Mutating a Nanobody Against a LytTR-Type Protein

The target is a bacterial HTH LytTR-type domain-containing protein.

Target sequence: MKINEYQQDDILEDRIDFYYRRKTQEVTDILDFLKKHRLRLSGKTNEREILFSLNEVYYFESVDKKIFAYLEHEVVQIDDLRLQDLENAYFELGFIRVNKSTVLNVYKINALKPALNMRVVALLDNGEKIQINRSYKAKFNSFLNMMNQGGF

Starting nanobody, numbered sequentially along the chain: QVQLVESGGGLVQAGGSLRLSCAASGLIFRLYTMGWFRQAPGKEREFVAAIFSEGNADYADSVKGRFTISRDNSKNTQYLQMNSLKPEDTAVYYCAAGDPFPSGEPDDYAYWGQGTQVTVSS

Predicted structure:
Amino acid sequence: MKINEYQQDDILEDRIDFYYRRKTQEVTDILDFLKKHRLRLSGKTNEREILFSLNEVYYFESVDKKIFAYLEHEVVQIDDLRLQDLENAYFELGFIRVNKSTVLNVYKINALKPALNMRVVALLDNGEKIQINRSYKAKFNSFLNMMNQGGF
Amino acid sequence: QVQLVESGGGLVQAGGSLRLSCAASGLIFRLYTMGWFRQAPGKEREFVAAIFSEGNADYADSVKGRFTISRDNSKNTQYLQMNSLKPEDTAVYYCAAGDPFPSGEPDDYAYWGQGTQVTVSS
Repeated sequence: MKINEYQQDDILEDRIDFYYRRKTQEVTDILDFLKKHRLRLSGKTNEREILFSLNEVYYFESVDKKIFAYLEHEVVQIDDLRLQDLENAYFELGFIRVNKSTVLNVYKINALKPALNMRVVALLDNGEKIQINRSYKAKFNSFLNMMNQGGF
Repeated sequence: QVQLVESGGGLVQAGGSLRLSCAASGLIFRLYTMGWFRQAPGKEREFVAAIFSEGNADYADSVKGRFTISRDNSKNTQYLQMNSLKPEDTAVYYCAAGDPFPSGEPDDYAYWGQGTQVTVSS
């Protein structure tokens, strides 16, 4: 992959031009990272509102019909969304439903480990563990393979 | 596009050692189970070894104790260290990538390399 870098003081905004012959998994991973970096979400803690990028999200969780985004050092509540809305909106960016309450960012998974009753544990790179329930395994496997084919 | 490229095959005398490598690209390597299969002339492709995402390994009985599979996720590469080689180990060796927790059957592996020849002489 050829990379050219130019500094120009008179441009209105920073820009990236990405040329590729085929939309491979490598190209898709780069595009998903760039798209997630540009996507900004707001949520709140007990005391303040937090603006964050989609790249910071490890997973979304539904608790008592409220949606929480789990970041590296923060848990923030996101108003006016359902878990299904997040799943549908970010599906092409590596977010997949893995149980009734969790939409997981697959790029944050460090490893997958088998567990009892044919479950899978996703070991996240922040040390957290998220269960992929048995009924979600096939969907999860298909999702990973579709990502390799250059997207959805 | 997923690519799996094997290297390290060759001719070796019985009792000798070889190390196979498989470089992977176009997949989220750390999430896949990586495997080695082999096919001797006139025989069906058979399971040799697999290494799971978390690092645990599984081996065919015929190679257990002699072969060691490993992976380096930072290099998107898996390895097969083959010790105490026997003429029966002569085959084309294939790198494969499968869904998490395949059953050891070839049908459970979605991606395949071109293969590398290993020949063990008497």

Every structure and binding effect described here is computed, not measured.

Q: Would the binder bind better or worse after A57T/D99N/P100N?

A: Better, by prediction. In CDR3, N99 keeps the aspartate's contacts with target N141 and N145 and adds a hydrogen bond to the N141 backbone. Binder position 100 trades packing against target L112 for another hydrogen bond to N141, while position 57 in CDR2 has no lasting contact either way. Amides, which both donate and accept hydrogen bonds, plausibly suit this polar patch, though no single mutation can take the credit. This becomes the working design.

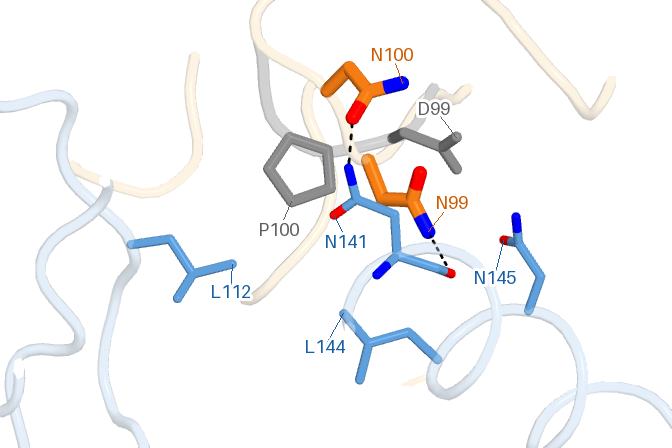
D99N/P100N near target L112, N141, L144 and N145, with old side chains gray, new ones orange and target residues blue. Only one of the repeated predictions is pictured each time, with dashes for its possible hydrogen bonds; the description keeps to bonds found in a majority of the models.

Q: Which label fits G26D/I28V/F101L: beneficial, detrimental or neutral?

A: Strongly detrimental, as modelled. Beforehand, binder G26 grazes the target, I28 rests against target M147, and F101 covers target L112, K113, P114 and V120. The variant cannot be placed reliably, so weaker packing by two shrunken side chains is only a guess.

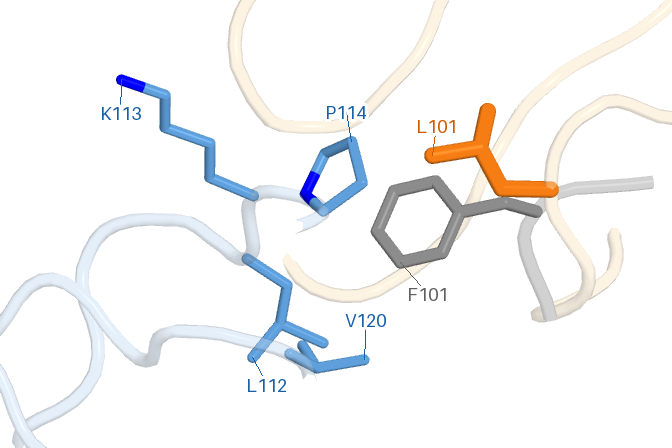
F101L overlaid on the earlier pose, beside target L112, K113, P114 and V120.

Q: What does I28T/N100L/A110D do to the binder's affinity?

A: It lowers predicted affinity. Binder T28 only brushes target M147, and L100 exchanges the hydrogen bond to target N141 for packing against V120, K137 and F140. Binder D110 gains a hydrogen bond to target N145, but R30 loses one to target Y107. The losses apparently outweigh the gains.

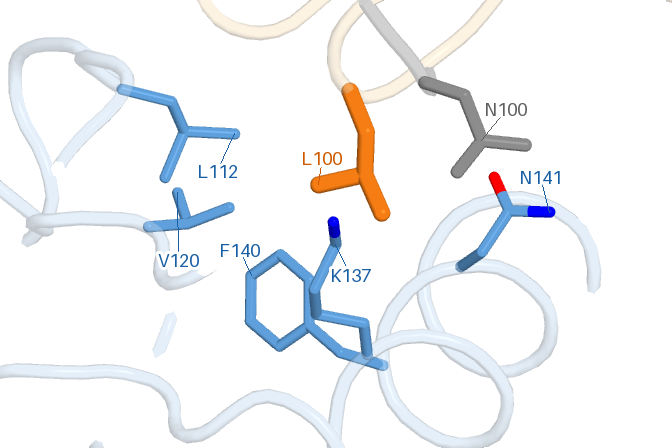
N100L with target L112, V120, K137, F140 and N141.

Q: Is binding better or worse after I28P/Y32L?

A: Far worse, the prediction says, with no dependable bound structure. In the working design's CDR1, I28 meets target M147, and Y32 hydrogen-bonds to target N145, N148 and the L144 backbone. Leucine's side chain cannot make those bonds, and proline may distort the loop; either could be responsible.

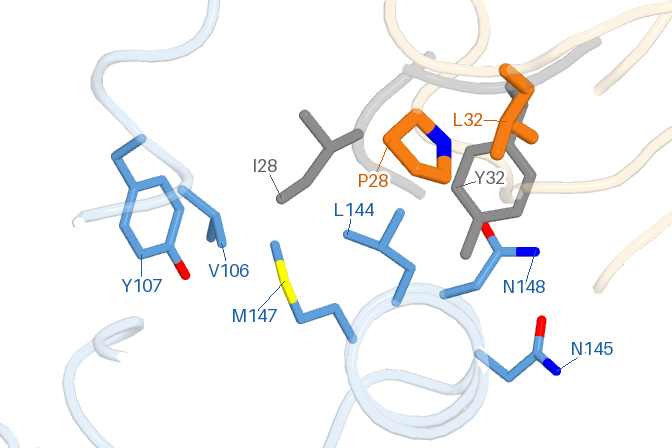
I28P/Y32L with target V106, Y107, L144, N145, M147 and N148.

Q: Is G26L/A110S beneficial, detrimental or neutral?

A: Beneficial, as computed. L26 in CDR1, like the glycine before it, only skims target N148, and S110 in CDR3 comes just within reach of target N145. Nearby, the backbone of binder L27 gains a hydrogen bond to N148 as binder Y111 loses one, and I28 adds packing against target V106 and Y107. The benefit may therefore be indirect, through a resettled CDR1. Both mutations join the working design.

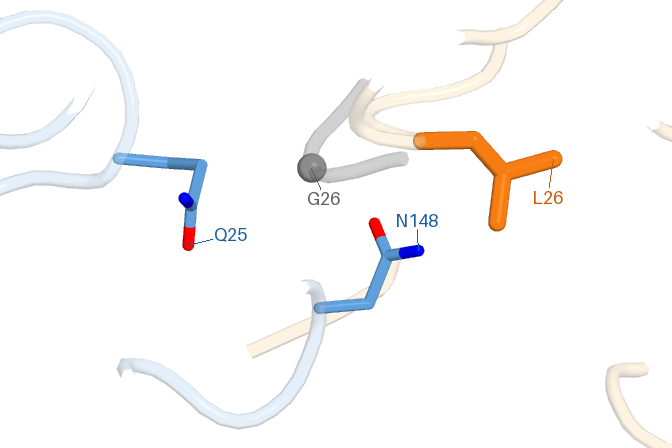
G26L beside target Q25 and N148.

Q: What happens to affinity with S53F/Y111W?

A: It is predicted to fall sharply. In CDR2, S53 nestles against target L112 and hydrogen-bonds to its backbone; phenylalanine gives that up and leans on K113. In CDR3, W111 trades tyrosine's hydrogen bond to target N145 for packing against N148 and Q149. Added bulk seems a poor substitute for these bonds, despite new contacts from binder Y32 and F52.

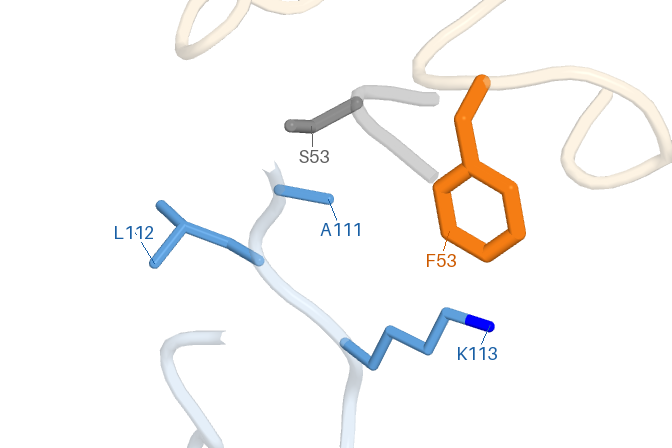
S53F with target A111, L112 and K113.

Q: Would E54Y make the binder bind better or worse?

A: Better, in the model. Glutamate at this CDR2 position rests only against target K113. Tyrosine spreads across L112, K113 and P114, and its backbone hydrogen-bonds to that of L112. A broad ring appears to suit this strand better than a negative charge, even beside a lysine. The working design takes up E54Y.

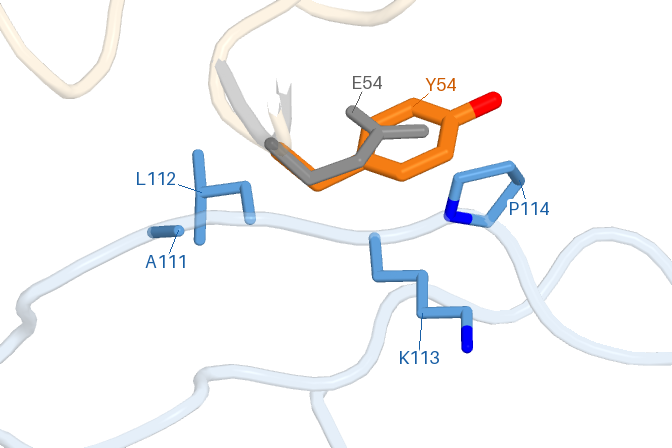
E54Y with target A111, L112, K113 and P114.

Q: Beneficial, detrimental or neutral: which describes I28T/Y54D/N100L?

A: Detrimental, by prediction. Binder T28 keeps target Y107 but loses V106 and M147. D54 retains the backbone bond, yet packs only against target K113. L100 meets target F140 instead of bonding to N141, and binder N99 loses its bond to N145. With several losses in one round, the blame cannot be divided.

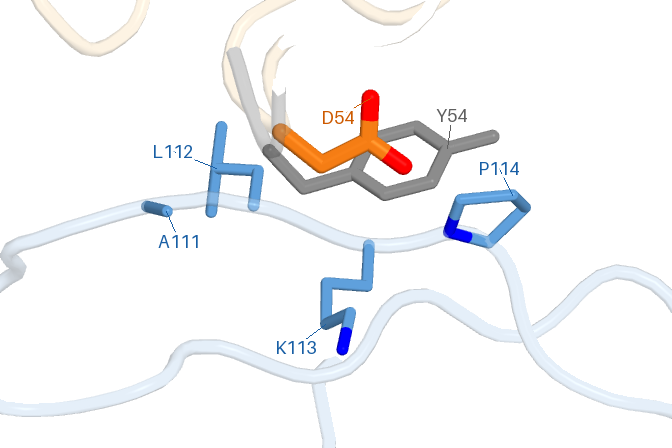
Y54D beside target A111, L112, K113 and P114.

Q: What does L27A/L31F/Y54V do to affinity?

A: Computed affinity drops. In CDR1, A27 adds a backbone hydrogen bond to target Q25, and F31 reaches target V106 and F140 while leaving A111. However, binder I28 loses target V106 and M147, Y32 loses its bond to target L144, and V54 hardly reaches the strand tyrosine covered. The larger F31 may displace its neighbours, or losing Y54 may be enough.

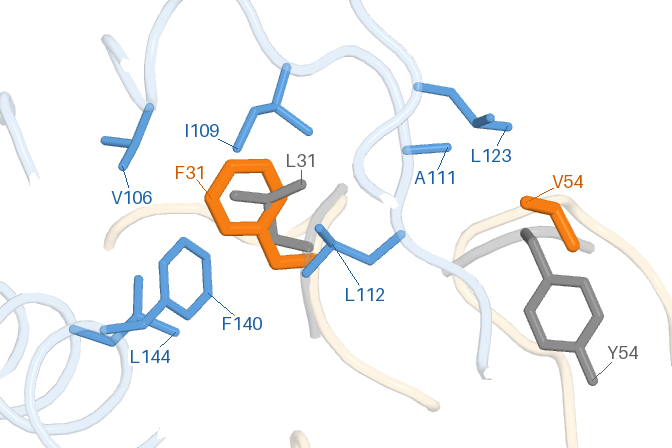
L31F/Y54V among target V106, I109, A111, L112, L123, F140 and L144.

Q: Does the binder fare better or worse with Y54F?

A: Worse, as modelled. Phenylalanine still lies against target L112, K113 and P114, but the backbone hydrogen bond to L112 disappears. The missing hydroxyl is not part of that bond, so it may help indirectly, by positioning the residue.

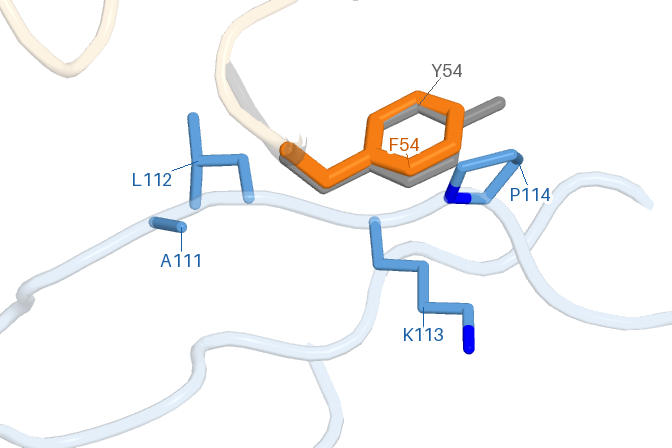
Y54F against target A111, L112, K113 and P114.

Q: Should N99S be called beneficial, detrimental or neutral?

A: Neutral, with similar binding expected. Like asparagine, serine sits against target N141 and hydrogen-bonds to N145, while binder N100 gains further contact with N141. Either small polar side chain seems adequate, and the working design keeps N99.

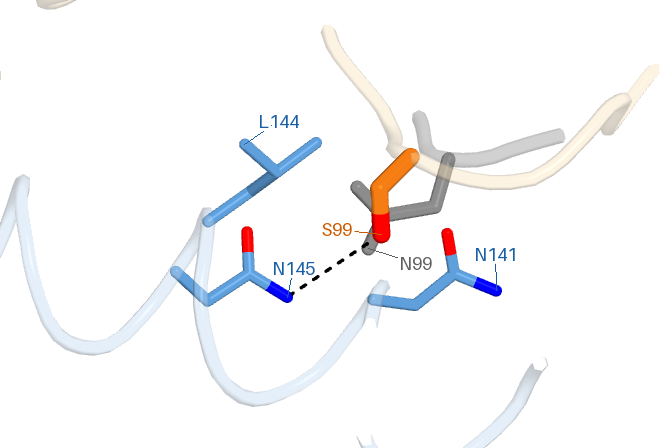
N99S with target N141, L144 and N145.

Q: How does affinity respond to S53L?

A: It falls steeply in the prediction, and no trustworthy placement emerges. Serine fits closely against target L112 and bonds to its backbone. Leucine is larger and has no hydroxyl, as was true of phenylalanine earlier, which suggests this site needs something small and polar.

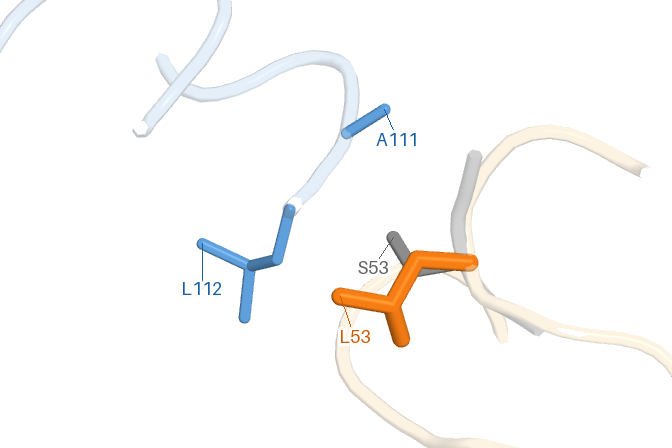
S53L superimposed on the earlier pose, near target A111 and L112.

Q: Would binding be better or worse after L31R/Y32K/Y111V?

A: Much worse, as computed, leaving the bound arrangement uncertain. Binder L31 normally sits among target I109, A111, L112 and L144, an unlikely home for a charge. Both replaced tyrosines hydrogen-bond to the target helix carrying N145, so any of the three mutations could contribute.

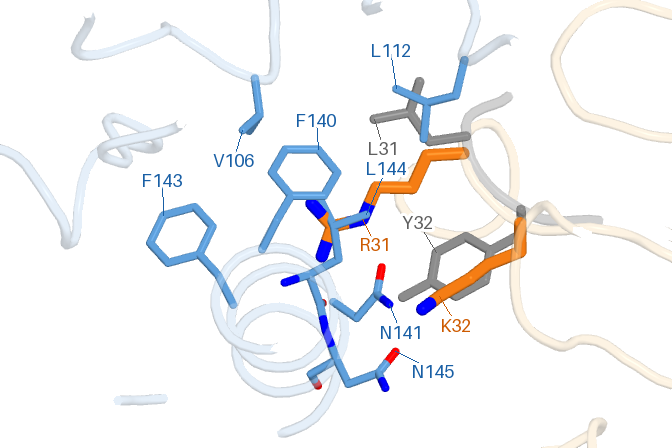
L31R/Y32K overlaid on the earlier pose, with target V106, L112, F140, N141, F143, L144 and N145.

Q: Which label suits L26G/N99H: beneficial, detrimental or neutral?

A: Detrimental, the model suggests. Binder H99 keeps the bond to target N145 and adds packing against L144 and N145. With glycine back at 26, binder L27 loses its hold on target M147 and N148, and I28 loses target V106. This echoes the earlier CDR1 shift in reverse, although histidine may share the blame.

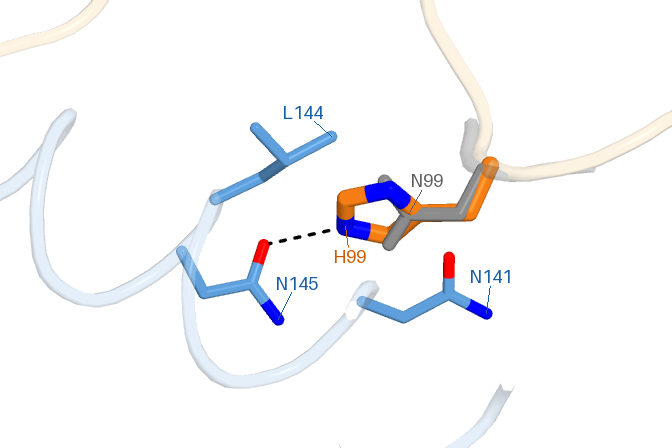
N99H beside target N141, L144 and N145.

Q: What does F101Y do to the binder's affinity?

A: It lowers modelled affinity. Tyrosine in CDR3 hydrogen-bonds to the backbone of target L112 and K113 but gives up phenylalanine's packing against L112 and V120. Satisfying the hydroxyl may pull the ring away from more valuable nonpolar contacts.

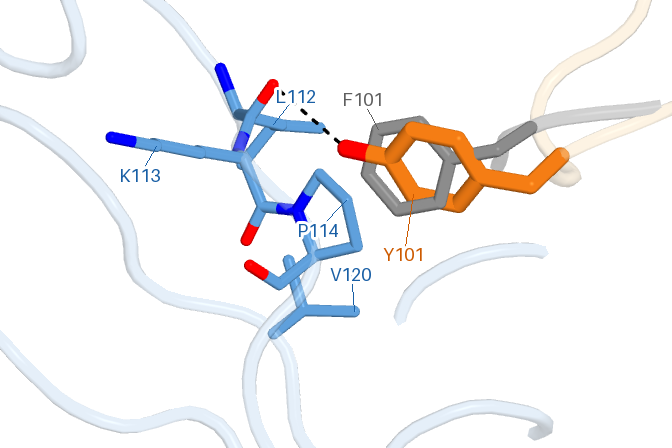
F101Y with target L112, K113, P114 and V120.

The best design overall carries G26L/E54Y/A57T/D99N/P100N/A110S. It is predicted to bind far better than the starting nanobody, with a confidently modelled interface.

Final sequence: QVQLVESGGGLVQAGGSLRLSCAASLLIFRLYTMGWFRQAPGKEREFVAAIFSYGNTDYADSVKGRFTISRDNSKNTQYLQMNSLKPEDTAVYYCAAGNNFPSGEPDDYSYWGQGTQVTVSS

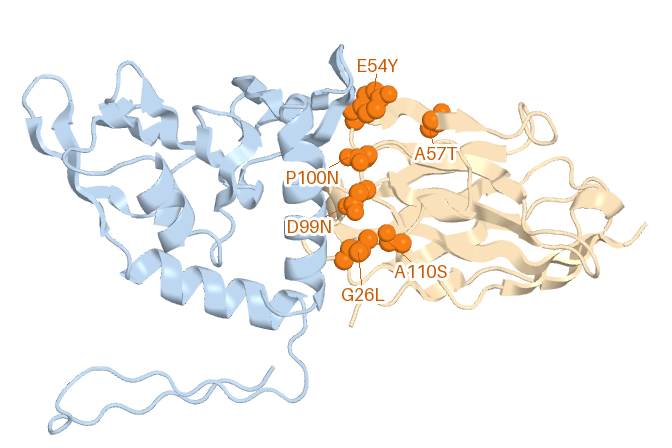
The final complex, with the target pale blue, the binder pale orange and side chains that differ from the start as orange spheres.

What does this target want from a binder? Along its L112 to P114 strand, the predictions favor a small, hydrogen-bonding S53, tyrosine at 54 and a nonpolar ring at 101. Against its helix bearing N141, N145 and N148, they favor hydrogen-bonding partners: Y32, Y111, asparagine or serine at 99, and asparagine at 100. In CDR1 they favor hydrophobic I28 and L31, perhaps supported by L26. Only binder positions 53, 54, 99 and 101 are tested alone, so the other preferences are less certain. The predictions discourage bulk at 53, removing the hydroxyl at 54 or adding one at 101, shrinking I28, placing charges at 31 and 32, and trading hydrogen bonds to the helix for greasy contacts.